# Designing a nanobody against a bacterial STAS domain-containing protein

The target is a bacterial STAS domain-containing protein: MNVVDKDGIVHISGELNFVTVPMLSKNNRSLITNNSEVIFDLSQVTISDNTGVALLIALTSYAKDMGKKISFINLPKQLLELVAAGGVRDILPIL

The starting nanobody, numbered sequentially along its chain like the target, is: EVQLVESGGGVVQPGGSLRLSCVASRIDFSESMMAWYRQTPGNQRDWLATITSSGRRVYADSVKGRFTVSRDNAKNTVYLQMNSLRPEDTALYYCRDVWDNYWGQGTLVTVSS

The two are predicted to dock like this:
């Protein structure tokens, strides 16, 4: 699930898994296309597997293809560990 | 080559204020997403604040209300205004070009009497 707050930050919440990630990827593409920059707040993500890492990669790749910039803030520890284990920390715009 | 150069660090008493500057060269600064971090010895860099190219600002909870990030695109400069400083704000402060992942060398802030 995503929600845009009053400051334009996109809050992603709930579980990141093979069911939720494809919908989140699709639903967030228009935000990236329609804005020069998007900041995603992941503090409300409760559980993630490696499909959560795939979400971050997909959004980053899409932003790059569209000439847009994004960043991710407040990754829960579990997701940050998965990103590090996948060796992709440095290629993702994580704050 | 890209350079980010922080300045404005120094020694200040608790409750005091400082303004840090980061001058960028050889980047597309007007389109950049810039951030400030700080680091204490033996710890990872902590994110503090980000400012987008359009001027949107986002802050870590630990500094919200005390720190303000701003930018001047004519000077290729991002600023961090730090108010109500506390001893725990003592750290080396870095600026970062988030998307292209460039870092400055840091400027030292010491908060003590």
């Amino acid at each position: 699930m995503n929600v845009v707050d009053k400051d334009g930050i996109v809050h992603i919440s709930g579980e990141l898994n093979f069911v939720t990630v494809p919908m989140l990827s699709k639903n967030n593409r228009s935000l990236i296309t329609n804005n020069s920059e998007v900041i995603f707040d992941l503090s409300q993500v409760t559980i993630s597997d490696n499909t959560g890492v795939a979400l971050l990669i997909a959004l980053t790749s899409y932003a790059k293809d569209m000439g847009k910039k994004i960043s991710f803030i407040n990754l829960p520890k579990q997701l940050l560990e998965l990103v590090a284990a996948g060796g992709v920390r440095d290629i993702l715009p994580i704050l | 080559e890209v350079q980010l150069v922080e300045s404005g660090g120094g020694v200040v008493q608790p409750g005091g204020s400082l303004r840090l500057s980061c001058v960028a060269s050889r980047i597309d600064f007007s389109e950049s997403m810039m951030a400030w971090y700080r680091q204490t010895p033996g710890n990872q860099r902590d994110w503090l604040a980000t400012i987008t190219s359009s001027g949107r600002r986002v802050y870590a909870d630990s500094v919200k209300g005390r720190f303000t990030v701003s930018r001047d695109n004519a000077k290729n400069t991002v600023y961090l205004q730090m108010n109500s400083l506390r001893p725990e704000d003592t750290a080396l402060y870095y600026c970062r070009d988030v998307w292209d992942n460039y870092w400055g060398q840091g400027t030292l802030v010491t908060v003590s009497s």

Every structure and every effect on binding described here is a computational prediction, not a measurement.

## CDR3 and the CDR2 turn

The binder's Asn101, in CDR3, only grazes the target's Asp90. What does N101F do to the parent, the best design so far?

The candidate is strongly disfavored by the calculation, and the parent is kept. No reliable binding pose emerges. A large, nonpolar ring may be a poor neighbor for a carboxylate, although so faint an original contact hardly explains so large a loss.

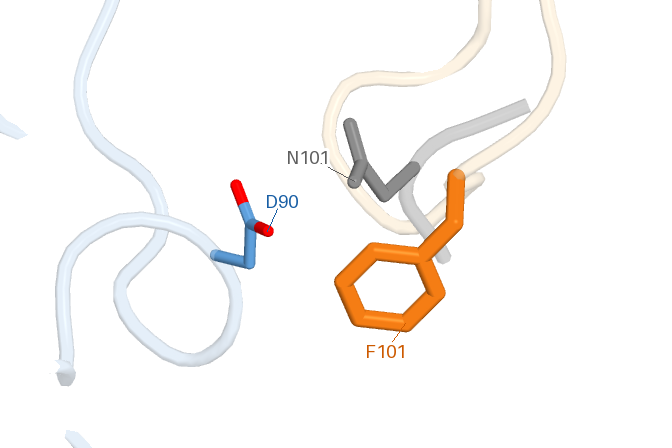
N101F is laid onto the parent's pose near the target's Asp90, with the old side chain in gray, the new one in orange and target residues in blue. Here and below, any dashes link polar atoms that lie close in one sampled model; some don't hold up in repeat predictions, and the text doesn't count them.

In CDR2, Ser53 hydrogen-bonds to the target's Glu37 through both backbone and side chain. How does S53T, which keeps the hydroxyl and adds a methyl group, compare?

It is predicted to be deleterious, and Ser53 stays. The candidate cannot be placed on the target with confidence. Branching so close to the backbone probably crowds the turn or points the hydroxyl away from the glutamate.

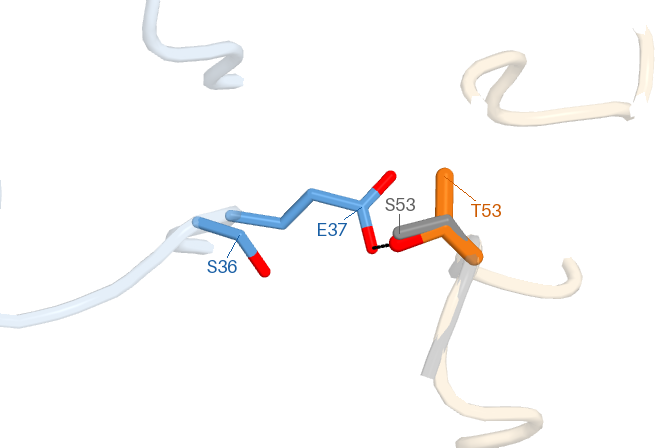
S53T is shown beside the target's Ser36 and Glu37.

Val98 in CDR3 rests against Leu95, the target's C-terminal residue. What follows from V98S?

This candidate is expected to be a much weaker binder and is set aside. Its pose is uncertain, but the chemistry suggests a cause: serine removes the nonpolar surface that covers the leucine and leaves a hydroxyl in a greasy spot.

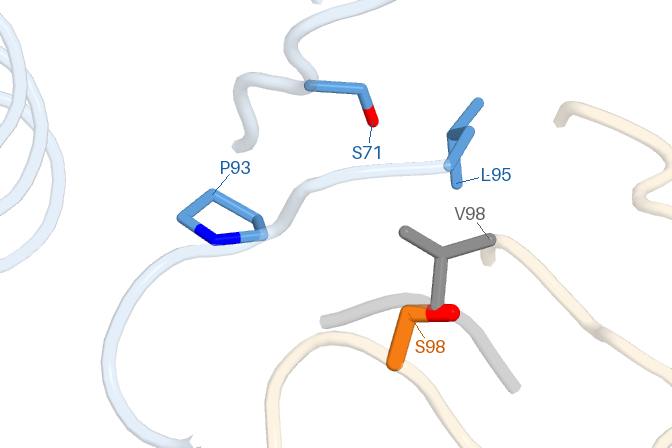
V98S is shown with the target's Ser71, Pro93 and Leu95.

Tyrosine also carries a hydroxyl, at the far end of a ring. What happens when S53Y replaces the serine that bonds to the target's Glu37?

The change is predicted to destabilize the complex severely and is discarded. The model finds no convincing arrangement of the two proteins. Together with the threonine result, this suggests that position 53 needs a small side chain with its hydroxyl close to the backbone.

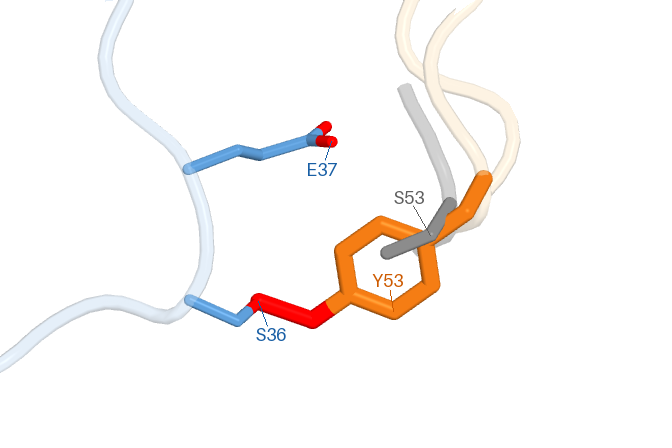
S53Y is shown near the target's Ser36 and Glu37.

## CDR1 and CDR2 around the target's Glu37

Ser32 in CDR1 makes only glancing contact with the target's Glu37 and Lys69. What is the effect of S32P?

The calculation disfavors it, so the serine remains. The bound pose is in doubt, and the old contacts are too slight to account for that. Proline restricts the backbone and may reshape a loop in which Glu31 and Met33 both engage the target's Lys69.

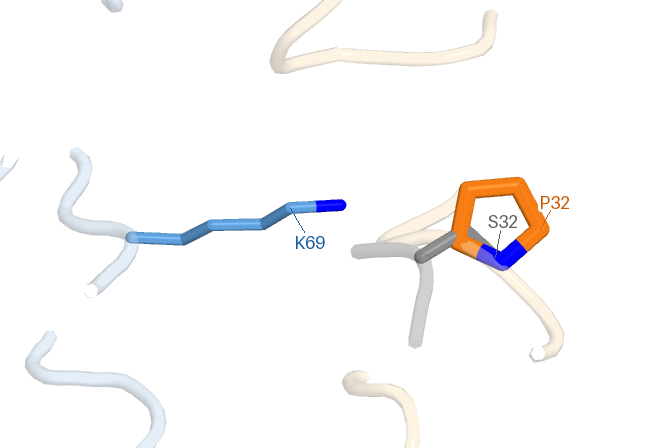
S32P is shown next to the target's Lys69.

Arg56 in CDR2 forms a hydrogen bond with the backbone of the target's Gly8. How does the shorter, uncharged side chain of R56N fare?

The change is predicted to be neutral and is not adopted. Asn56 loses that bond and just brushes the target's Asp7. Elsewhere, the binder's Met33 gains contact with the target's Ser71, and its Thr50 with Leu95. Either the arginine's bond is worth little, or these small adjustments offset its loss.

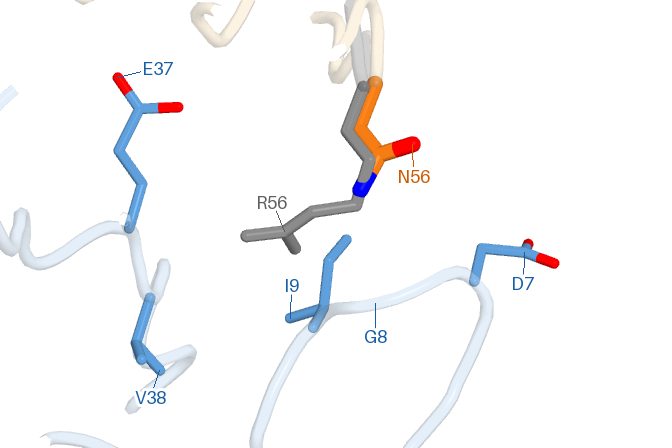
R56N is shown with the target's Asp7, Gly8, Ile9, Glu37 and Val38.

Ala35, at the end of CDR1, lies just within reach of the target's Leu95. What comes of enlarging it with A35V?

A large destabilization of the complex is predicted, and alanine is retained. No dependable pose is available to inspect. Valine might seem a natural partner for leucine, but its extra methyl groups may crowd either the target or the neighboring binder side chains that surround Leu95.

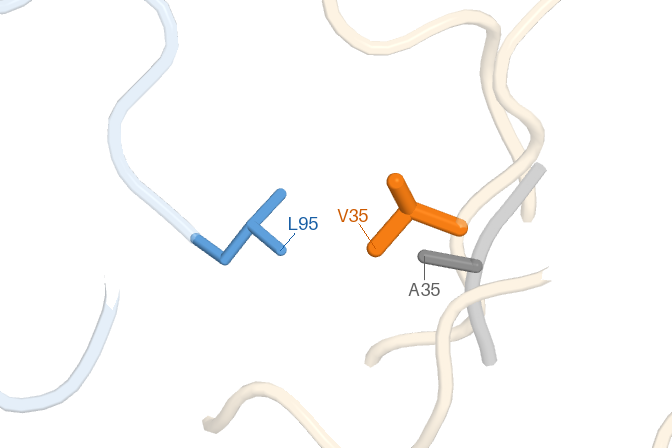
A35V is shown facing the target's Leu95.

Ser54 in CDR2 has only a marginal contact with the target's Glu37. What does S54V change?

The calculation neither favors nor disfavors this candidate, and the parent stands. Val54 skims the target's Ser36 and Glu37. Position 54 appears to sit at the rim of the interface, where a branched, nonpolar group has room but little to grip.

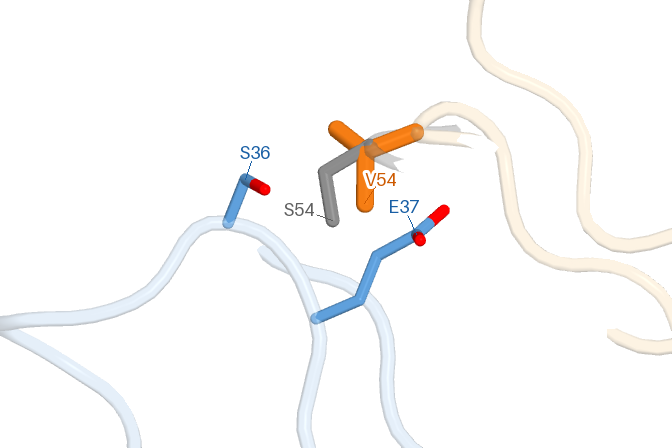
S54V is shown alongside the target's Ser36 and Glu37.

Thr52, also in CDR2, both lies against the target's Glu37 and hydrogen-bonds to it. What is the outcome of T52P?

The candidate is expected to be a weaker binder and is dropped. Its placement on the target is unreliable. Proline has neither a hydroxyl nor a backbone NH to offer a carboxylate, and its ring may also distort the turn that presents Ser53.

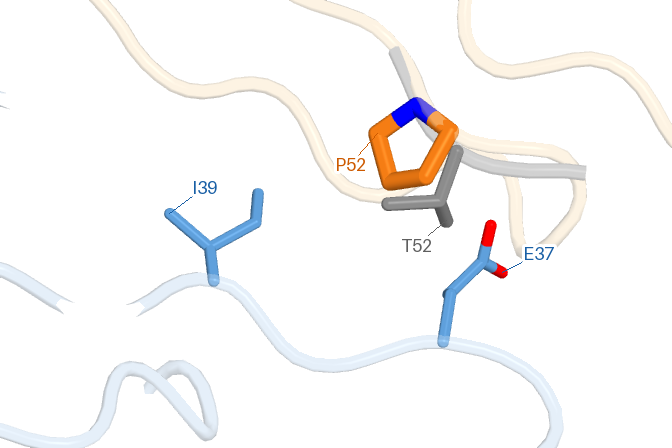
T52P is shown with the target's Glu37 and Ile39.

Met33 in CDR1 nestles against the target's Glu37 and Lys69. How does the imidazole ring of M33H suit these charged neighbors?

It is predicted to be highly deleterious, and the parent is unchanged. The model yields no trustworthy pose. Charged residues have nonpolar stems, and methionine probably exploits those. A compact, polar ring would cover them less well and is costly to bury without well-placed hydrogen-bond partners.

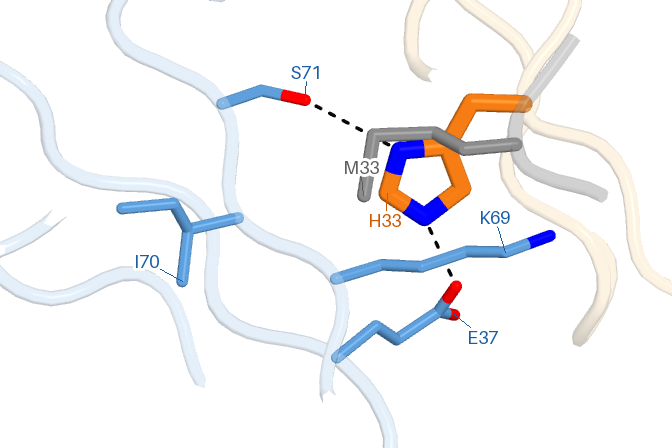
M33H is shown among the target's Glu37, Lys69, Ile70 and Ser71.

An amide can both donate and accept hydrogen bonds. What does M33N do in place of the methionine that contacts the target's Glu37 and Lys69?

The calculation strongly disfavors this candidate too, and it is not kept. Again the pose is unresolved. Asparagine is shorter and more polar than methionine, which supports the inference that this position needs reach and nonpolar surface.

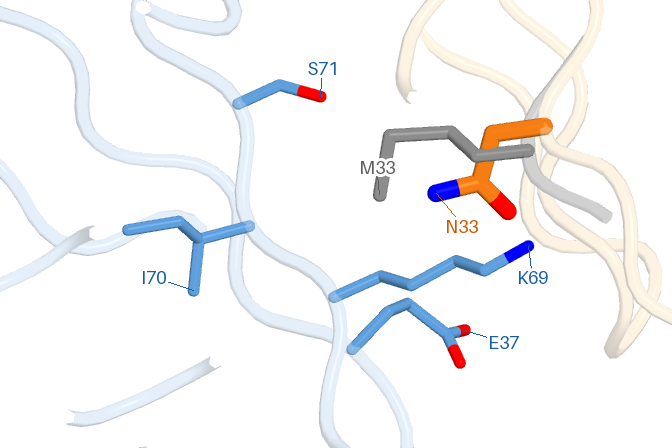
M33N is shown with the target's Glu37, Lys69, Ile70 and Ser71.

S54R puts a positive charge where Ser54 lightly contacts the target's Glu37. How does that affect the prediction?

The effect is predicted to be neutral, so Ser54 stays. The candidate has a backbone hydrogen bond between Arg54 and Glu37, and the binder's Met33 also meets the target's Ser71, but no salt bridge appears. As with valine, the side chain probably remains largely exposed, where its identity matters little.

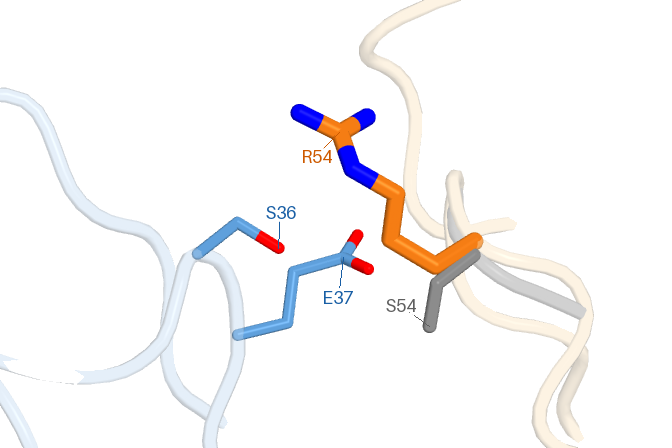
S54R is shown close to the target's Ser36 and Glu37.

## The target's strands and C-terminal tail

What happens when V98H swaps the CDR3 valine that leans on the target's Leu95 for a larger, aromatic residue?

Binding is expected to be much weaker, and the valine is kept. The calculation does not settle on a credible pose. Serine is smaller than valine and histidine larger, yet both are more polar, so the likeliest common cause is the loss of a snug hydrophobic contact.

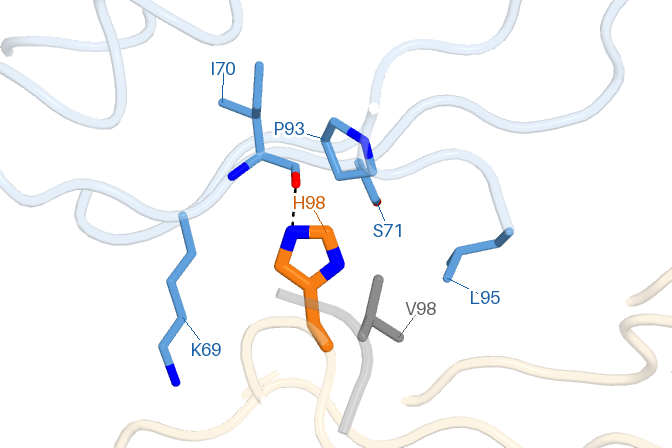
V98H is shown with the target's Lys69, Ile70, Ser71, Pro93 and Leu95.

Val58 in CDR2 sits against Ile9 and Ile39, on the target's strands. V58T keeps nearly the same shape but trades a methyl for a hydroxyl. How does it fare?

The change is predicted to destabilize the complex greatly and is rejected. No pose can be assigned with confidence. Since the size hardly changes, polarity is the probable cause: a hydroxyl pressed against isoleucines gives up water and receives no hydrogen bond from their side chains.

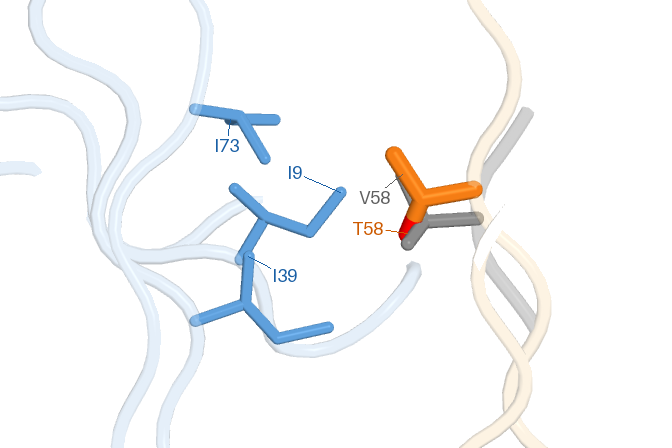
V58T is shown opposite the target's Ile9, Ile39 and Ile73.

M33W places an indole where the binder's methionine touches the target's Glu37 and Lys69. What is the result?

The candidate is favored by the calculation and becomes the new parent. Trp33 keeps both contacts and extends to the target's Ile39, Ile70 and Ser71. Elsewhere, the binder's Thr50 gains contact with Leu95, Val98 reaches Pro93 and Ser54 hydrogen-bonds to Glu37, while Val58 loses touch with Ile9. The broad, mostly nonpolar ring probably fills space that methionine leaves open and that the smaller, polar histidine and asparagine cannot cover.

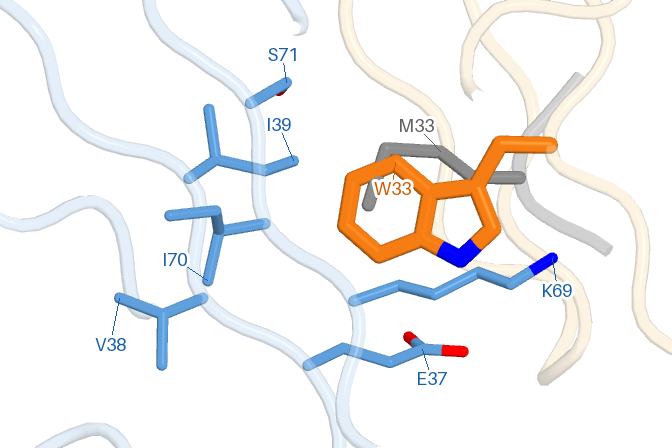
M33W is shown with the target's Glu37, Val38, Ile39, Lys69, Ile70 and Ser71.

In this parent, Asn101 of CDR3 still only grazes the target's Asp90. What does the smaller side chain of N101S bring?

It is predicted to be deleterious, leaving the M33W design as the parent. Ser101 makes a similarly faint contact with Asp90, so the contacts do not explain the loss. With phenylalanine also disfavored, asparagine may help to shape CDR3 itself.

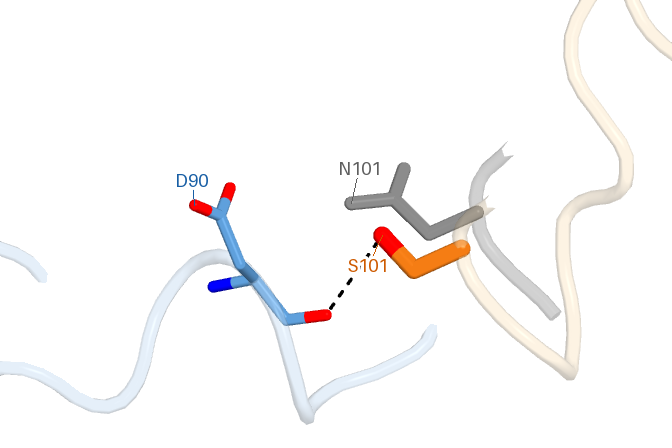
N101S is shown near the target's Asp90.

Thr50, at the start of CDR2, lies against the target's Leu95 in the parent. What is the effect of T50L?

This candidate is expected to be a much stronger binder, and the change is carried forward. Leu50 keeps the contact with Leu95 and also reaches the target's Ile39. A longer, wholly nonpolar side chain probably joins these residues into one hydrophobic patch, while removing a hydroxyl from surroundings that suit it poorly.

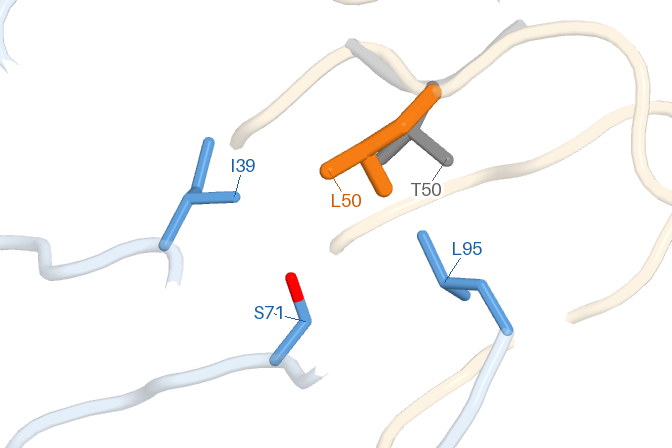
T50L is shown with the target's Ile39, Ser71 and Leu95.

## The interface as a whole

The best design overall carries M33W and T50L. It is strongly favored by the calculation over the starting nanobody, and its interface is modelled with confidence.

Its sequence is: EVQLVESGGGVVQPGGSLRLSCVASRIDFSESWMAWYRQTPGNQRDWLALITSSGRRVYADSVKGRFTVSRDNAKNTVYLQMNSLRPEDTALYYCRDVWDNYWGQGTLVTVSS

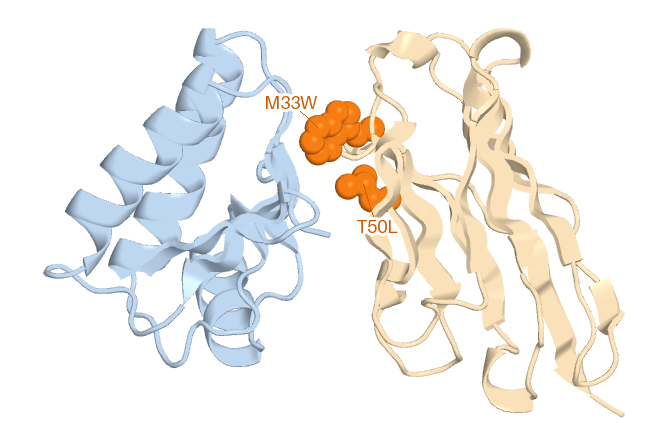
The final complex is shown with the target in pale blue, the binder in pale orange and the side chains that differ from the start as orange spheres.

The predictions favor a binder that covers the target's strands and C-terminal tail with nonpolar side chains. The binder's Tyr37, Trp47, Leu50 and Val98 surround the target's Leu95, while Leu50 also meets Ile39 and Val58 again touches Ile9. Position 33 does best with a large, mostly nonpolar ring spanning the target's Glu37, Ile39 and Lys69 to Ser71. The binder's Trp99 adds contacts with Lys64, Lys69, Ile70 and Pro93, although it is never varied, and neither are Tyr37 and Trp47.

Around this core, the predictions favor small hydroxyl-bearing residues, Thr52 and Ser53, to hydrogen-bond with the target's Glu37. The binder's Glu31 and Arg96, also untested, make backbone-mediated hydrogen bonds with the target's Lys69 and Ile94, respectively. Binder positions 54 and 56 tolerate the substitutions tried, whereas position 101 prefers its asparagine despite touching so little.

The predictions argue against small or moderately sized polar side chains at binder positions 33, 58 and 98, extra bulk at 35 and 53, and proline at 32 and 52. Those candidates lack reliable poses, so the reasons remain inferences. Added nonpolar bulk is favored where it can reach more of the target's hydrophobic surface, as it does from positions 33 and 50.